Researcher: How does a binder cover exposed hydrophobic side chains when they lie among positively charged ones? That is the problem at this mostly helical site on large ribosomal subunit protein bL17, from the Parcubacteria group.

The target is: MKHGIKQRKFGRVTKQRTALLRSLAISLIKHEKIETTEAKAKELRPYVEKLITRAKTNSVFSHRILMSRIGGSNKDVVSKLIKEIGPRYIDRKGGYTRITKITHRASDASKMAIIELV

The starting minibinder is: QFNTPEHRRIRARLERQMEALVEVFAENEDYLTPEEQRRMNEIAVRYDGTLDPAVKRRNLDEFRAAFEAFMEKARREKAAQ

Predicted structure:
């Protein structure tokens, strides 16, 4: 399981969770700064940083991987990753995002945070 | 060149196989060393750099074989822990 095929995972729960992360990553790439719960920001950080690291490689293969992760309806996001964001961080070895805690949301006391590209 | 209907059918089939392999690779690439990841990238670049279906097939087979070998190595190393 750990080294092999993912076909044995419960796809619907995983697919729904992956779609949430994908949507947050798309928003972060587009706007470069988003507000969300601290828990979602912490989960999003490794996901989006892997995408940025992939975008630093100037190859058709990198484009294939990013299209697989982000989806075909978001070609502009993939283009921004490859043409703008990847080159921006070419000399950085990770740590492309910053999470800043902010005031709890009054309505439900959720811990809120800003995640942004550095 | 390489533009008959049959050429296009073969490339389309190879492309579906490549897309499926890329999806599995993307989900599992962290099990590979940086050098192994670079090797996979090199093979994929060769696959994309040609319209010749025979050459594409050879590169696709190489991509699949290399990925399977790297994953088998990773599995064995984990089992020895």
């Amino acid at each position: 399981m750990k080294h092999g095929i993912k076909q044995r995972k419960f796809g619907r729960v995983t697919k729904q969770r992956t779609a949430l992360l994908r949507s947050l990553a798309i928003s972060l790439i587009k706007h470069e700064k988003i507000e969300t719960t601290e828990a979602k920001a912490k989960e999003l950080r490794p996901y989006v940083e892997k995408l940025i690291t992939r975008a630093k490689t100037n190859s058709v293969f990198s484009h294939r991987i990013l299209m697989s992760r982000i989806g075909g309806s978001n070609k502009d996001v993939v283009s921004k990753l490859i043409k703008e964001i990847g080159p921006r961080y070419i000399d950085r070895k990770g740590g492309y995002t910053r999470i800043t805690k902010i005031t709890h949301r009054a309505s439900d006391a959720s811990k809120m945070a800003i995640i942004e590209l550095v | 060149q390489f533009n008959t209907p049959e050429h296009r059918r073969i490339r389309a089939r190879l492309e579906r196989q490549m897309e499926a392999l890329v999806e599995v690779f993307a989900e599992n690439e962290d099990y590979l060393t940086p050098e192994e990841q670079r090797r996979m990238n090199e093979i994929a670049v060769r696959y994309d750099g040609t319209l010749d279906p025979a050459v594409k097939r050879r590169n696709l087979d190489e991509f699949r074989a290399a990925f399977e070998a790297f994953m088998e190595k990773a599995r064995r190393e984990k089992a020895a822990q």

Modeller: Every binding outcome here comes from a prediction, and the structures too are computed rather than measured.

Researcher: What does Glu29Ser do in the binder's first helix?

Modeller: Predicted affinity decreases. Glu29 forms a salt bridge with target Arg54, whereas the serine candidate has no reliable bound arrangement. Losing the charge pair is the likely cause.

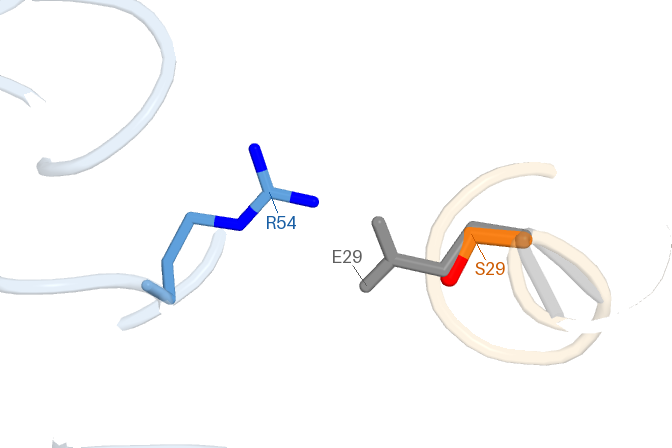
Glu29Ser is overlaid on the earlier pose, with the old side chain gray, the new one orange and target Arg54 blue. Throughout, dashed lines are the polar contacts of just the one model drawn; a bond that most other predictions lack is treated as absent in the text.

Researcher: And Glu15Asp, in the same helix?

Modeller: It is predicted to impair binding severely. Glu15 pairs with target Arg64, and with aspartate the binder cannot be placed confidently. The charge is unchanged, which suggests that glutamate's extra reach matters.

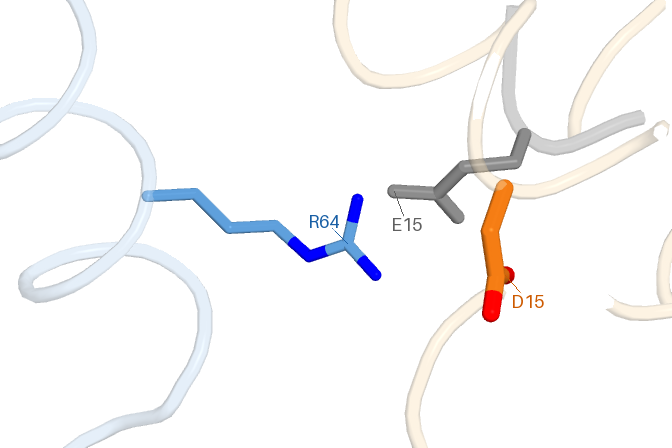
Glu15Asp is shown with target Arg64.

Researcher: What about Asp48Ser, in the second helix?

Modeller: That is predicted to be deleterious. Asp48 rests against target Val60 and makes another salt bridge to Arg64. The serine candidate's placement is uncertain, plausibly because a hydroxyl cannot replace that charge.

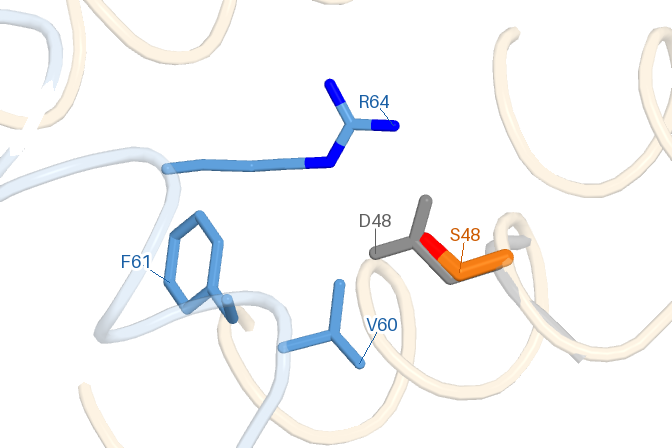
Asp48Ser is overlaid on the earlier pose beside target Val60, Phe61 and Arg64.

Researcher: How does Asp48Leu compare with the running best?

Modeller: Predicted affinity decreases sharply, and no dependable pose emerges. Leucine could in principle suit target Val60, but like serine it cannot pair with Arg64, so the acid seems to be what counts.

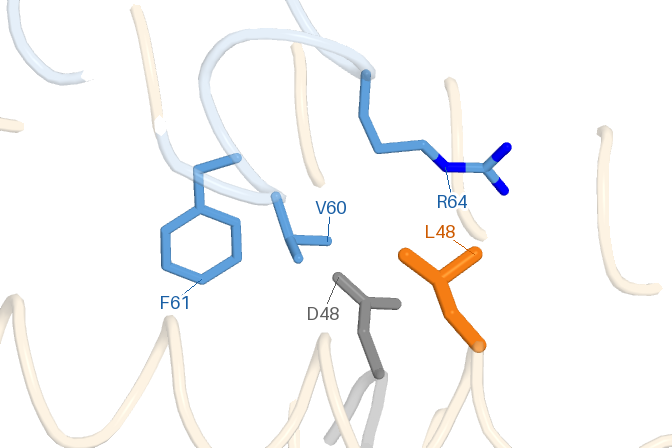
Asp48Leu appears with target Val60, Phe61 and Arg64.

Researcher: And the neighbouring substitution, Tyr47Gln?

Modeller: It is predicted to be strongly deleterious. Tyr47 only grazes target Arg64, yet the glutamine candidate lacks a trustworthy pose. That small contact does not explain so large an effect.

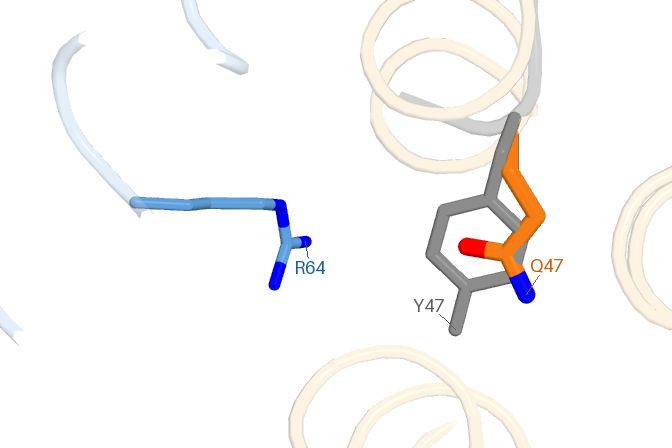
Tyr47Gln is overlaid on the earlier pose near target Arg64.

Researcher: Back in the first helix, what happens with Ala26Asp?

Modeller: Predicted affinity decreases. The backbone of Ala26 hydrogen-bonds to target Arg69, and with aspartate the docking becomes uncertain. Such a close approach may leave little room for a larger, charged group. The starting design remains the running best.

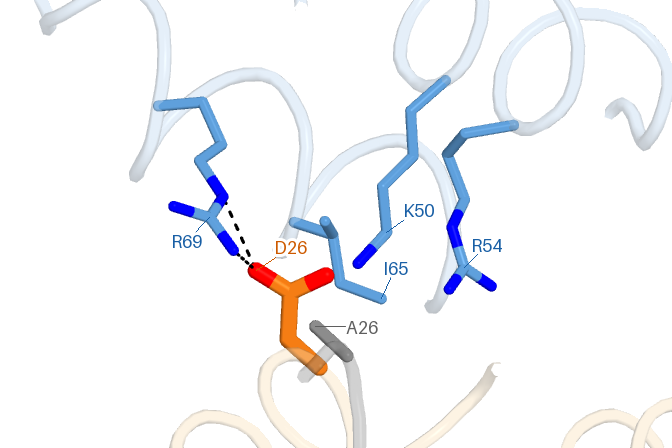
Ala26Asp is shown among target Lys50, Arg54, Ile65 and Arg69.

Researcher: What about Met71Arg, in the third helix?

Modeller: Predicted affinity increases greatly, and this candidate becomes the running best. Neither side chain keeps a contact with the target, so direct contacts do not explain it. The binder does shift: its Asn41 gains a hydrogen bond to target Arg54, and its Lys78 settles against target Phe10. The benefit may therefore be indirect.

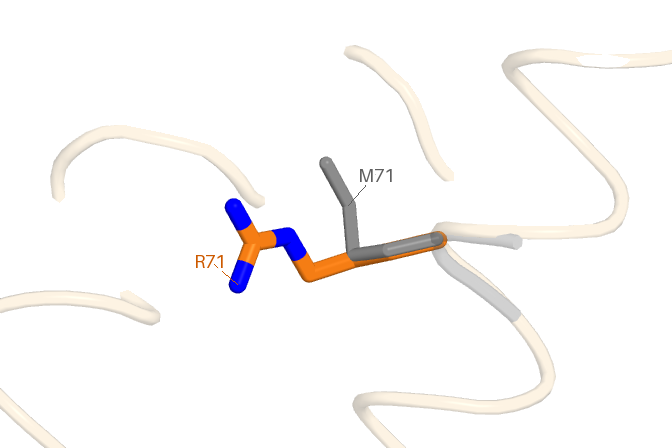
Met71Arg is shown with the old binder overlaid on the new pose and no target residue near enough to draw.

Researcher: On that background, what does Glu15Asn do?

Modeller: It is predicted to impair binding badly. Glutamate's salt bridge to target Arg64 cannot form with a neutral amide, and no convincing pose remains. Together with the aspartate result, this suggests a need for length, probably alongside charge.

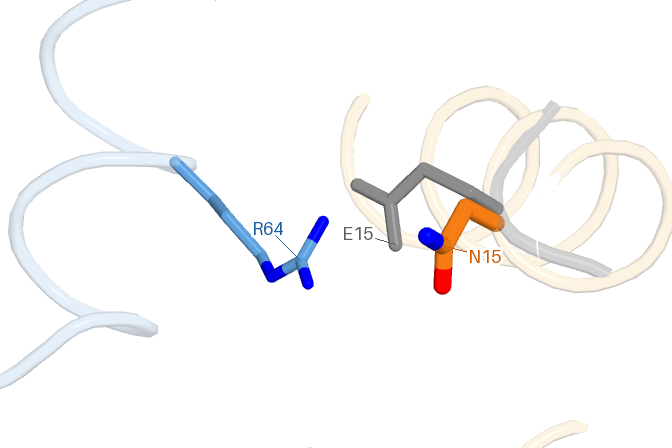
Glu15Asn is overlaid on the earlier pose beside target Arg64.

Researcher: And Ala80Ser, near the binder's C-terminus?

Modeller: The substitution is predicted to be neutral. Neither residue engages the target consistently, so the added hydroxyl presumably has little to offer. Alanine stays.

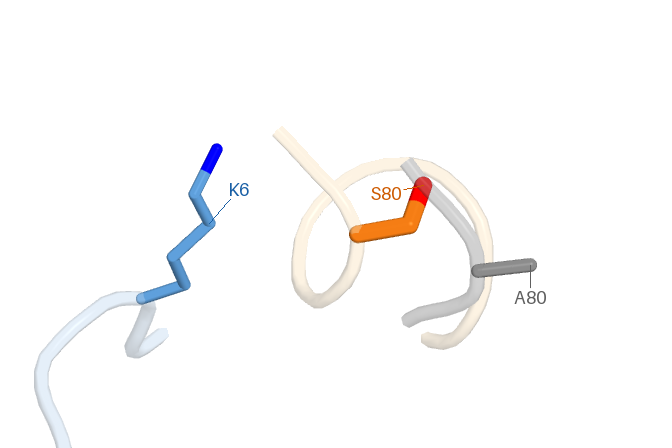
Ala80Ser appears with target Lys6.

Researcher: How does Asn41Met fare in the second helix?

Modeller: Predicted affinity decreases. Methionine lies against target Phe61 as asparagine does, but the hydrogen bond to Arg54 disappears. Packing alone seems insufficient here, and asparagine is retained.

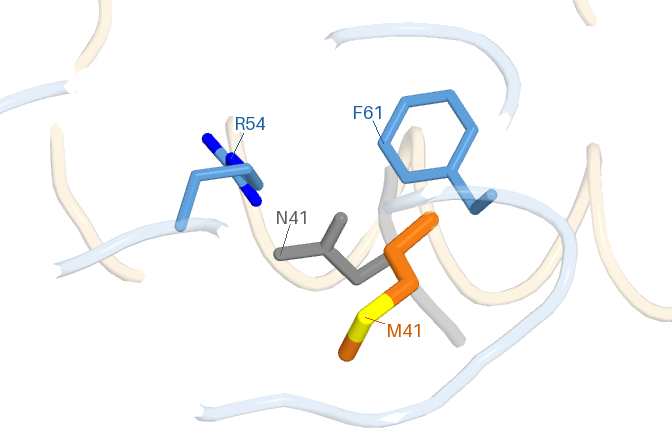
Asn41Met is shown with target Arg54 and Phe61.

Researcher: What about Phe25Ile, in the first helix?

Modeller: It is predicted to improve binding, and joins Met71Arg in the running best. Both side chains contact target Phe61 and Ile65, but the pose moves. Binder Leu32 and Gln37 now meet Phe61, and Gln37 hydrogen-bonds to target Arg54. In exchange, binder Asn41 loses its bond to Arg54, while binder Ala44 and Asp48 leave target Phe61 and Val60, respectively. The smaller, branched side chain may let the helices seat more comfortably.

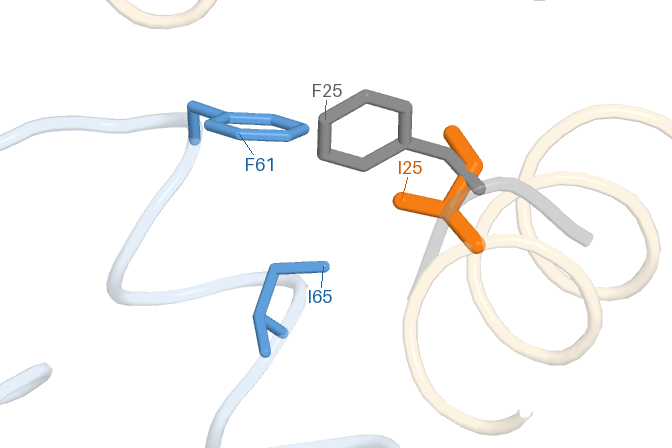
Phe25Ile appears beside target Phe61 and Ile65.

Researcher: And Met40Phe, in the second helix?

Modeller: That is predicted to be beneficial, and it is carried forward too. Either residue touches target Phe61, but a rigid aromatic ring may match it better than flexible methionine. Elsewhere, binder Glu29 gains packing against target Arg54 and binder Phe63 loses contact with Phe61.

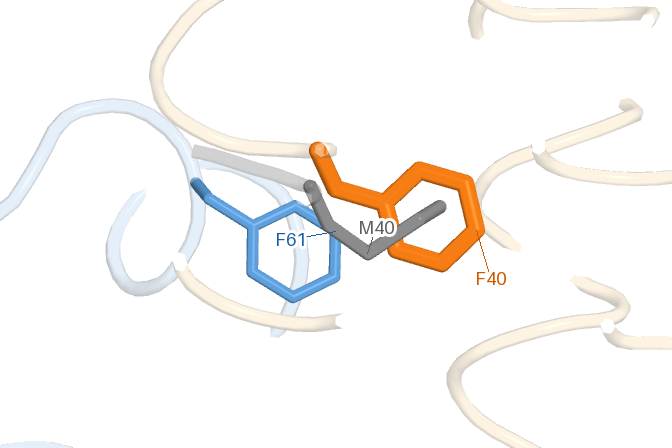
Met40Phe is shown with target Phe61.

Researcher: What does Asn41Ser do to this running best?

Modeller: It is predicted to impair binding. Asn41 now hydrogen-bonds to the backbone of target Val60 and Phe61 while nestling against Phe61. Serine only brushes target Ser59 and Phe61, so although polar, it is probably too short.

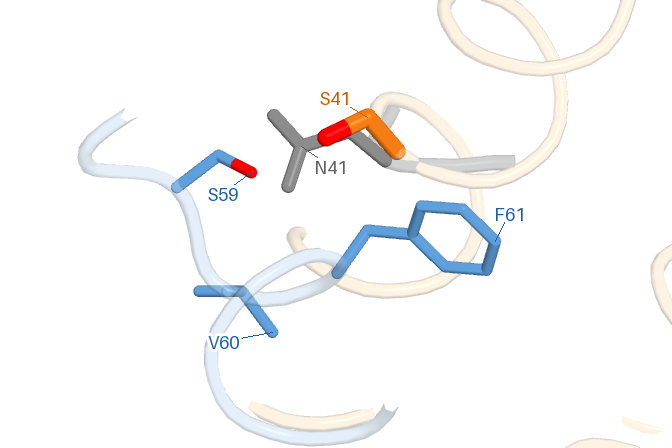
Asn41Ser appears with target Ser59, Val60 and Phe61.

Researcher: How about Glu29Asp?

Modeller: Predicted affinity is essentially unchanged, and glutamate stays. Glu29 lies along target Lys50 and Arg54, with salt bridges to Arg54 and Arg69. Aspartate keeps just the Arg54 bridge, while binder Ala26 gains packing against Arg69. Given the earlier serine result, charge appears more important than length at this position.

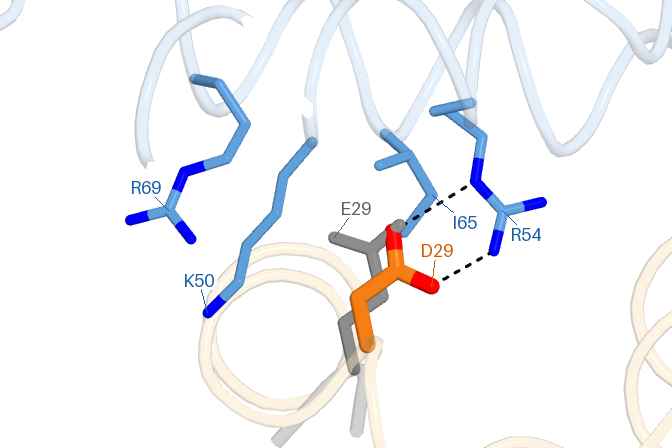
Glu29Asp is shown among target Lys50, Arg54, Ile65 and Arg69.

Researcher: And Asn41Gly?

Modeller: That candidate is predicted to be deleterious for binding. The hydrogen bonds to the target backbone vanish, leaving a faint touch on Phe61. Glycine can also loosen a helix, though the missing amide is an explanation that fits methionine and serine as well.

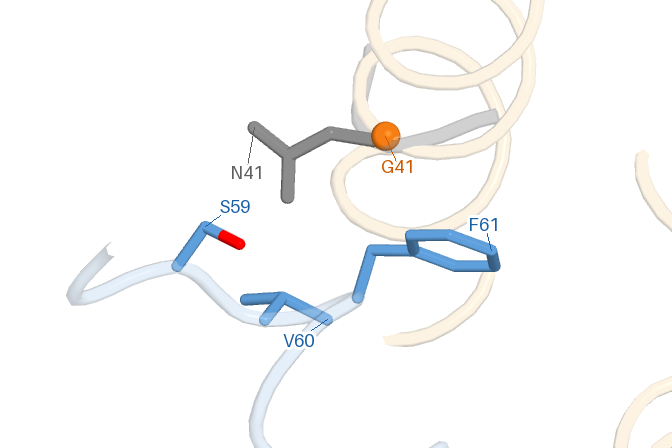
Asn41Gly appears with target Ser59, Val60 and Phe61.

Researcher: What happens with Glu23His, in the first helix?

Modeller: It is predicted to be neutral and is not kept. Both residues merely skim target Ser68, suggesting that this acid contributes little.

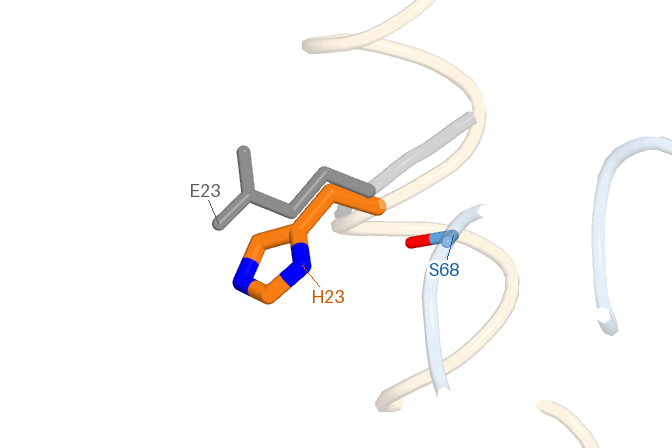
Glu23His is shown beside target Ser68.

Researcher: And Leu32Ile, in the loop after that helix?

Modeller: Predicted affinity stays about level. Both isomers rest on target Phe61, which apparently tolerates either branching pattern. Leucine remains.

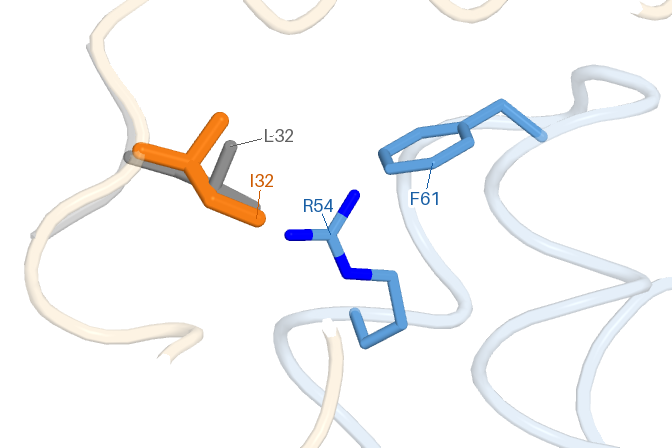
Leu32Ile appears with target Arg54 and Phe61.

Researcher: Which candidate ranks best overall?

Modeller: Phe25Ile+Met40Phe+Met71Arg, whose predicted binding is far better than that of the starting design.

Its sequence is: QFNTPEHRRIRARLERQMEALVEVIAENEDYLTPEEQRRFNEIAVRYDGTLDPAVKRRNLDEFRAAFEAFREKARREKAAQ

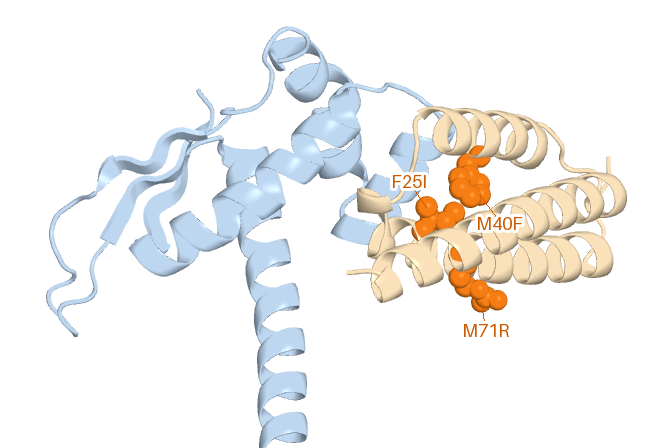
The final complex has the target in pale blue and the binder in pale orange, with the side chains from Phe25Ile+Met40Phe+Met71Arg as orange spheres.

Researcher: So what does this target want from a binder?

Modeller: The predictions favor hydrophobic cover bordered by well-placed acids. On the binder, branched Ile25, aromatic Phe40 and leucine or isoleucine at 32 surround target Phe61. Target Arg64 is best met by a long acid at binder position 15 and aspartate at 48, while target Arg54 accepts either acid at 29. Binder Asn41 supplies an amide that reaches the target backbone. Binder Asp30 also pairs with target Lys50, though no substitution tests it.

The predictions also favor Arg71 and Tyr47 in the binder, for reasons their own contacts leave unclear. They argue against shortening Glu15, removing the charge at 29 or 48, putting aspartate at 26, or trading the amide at 41 for a smaller or purely hydrophobic residue.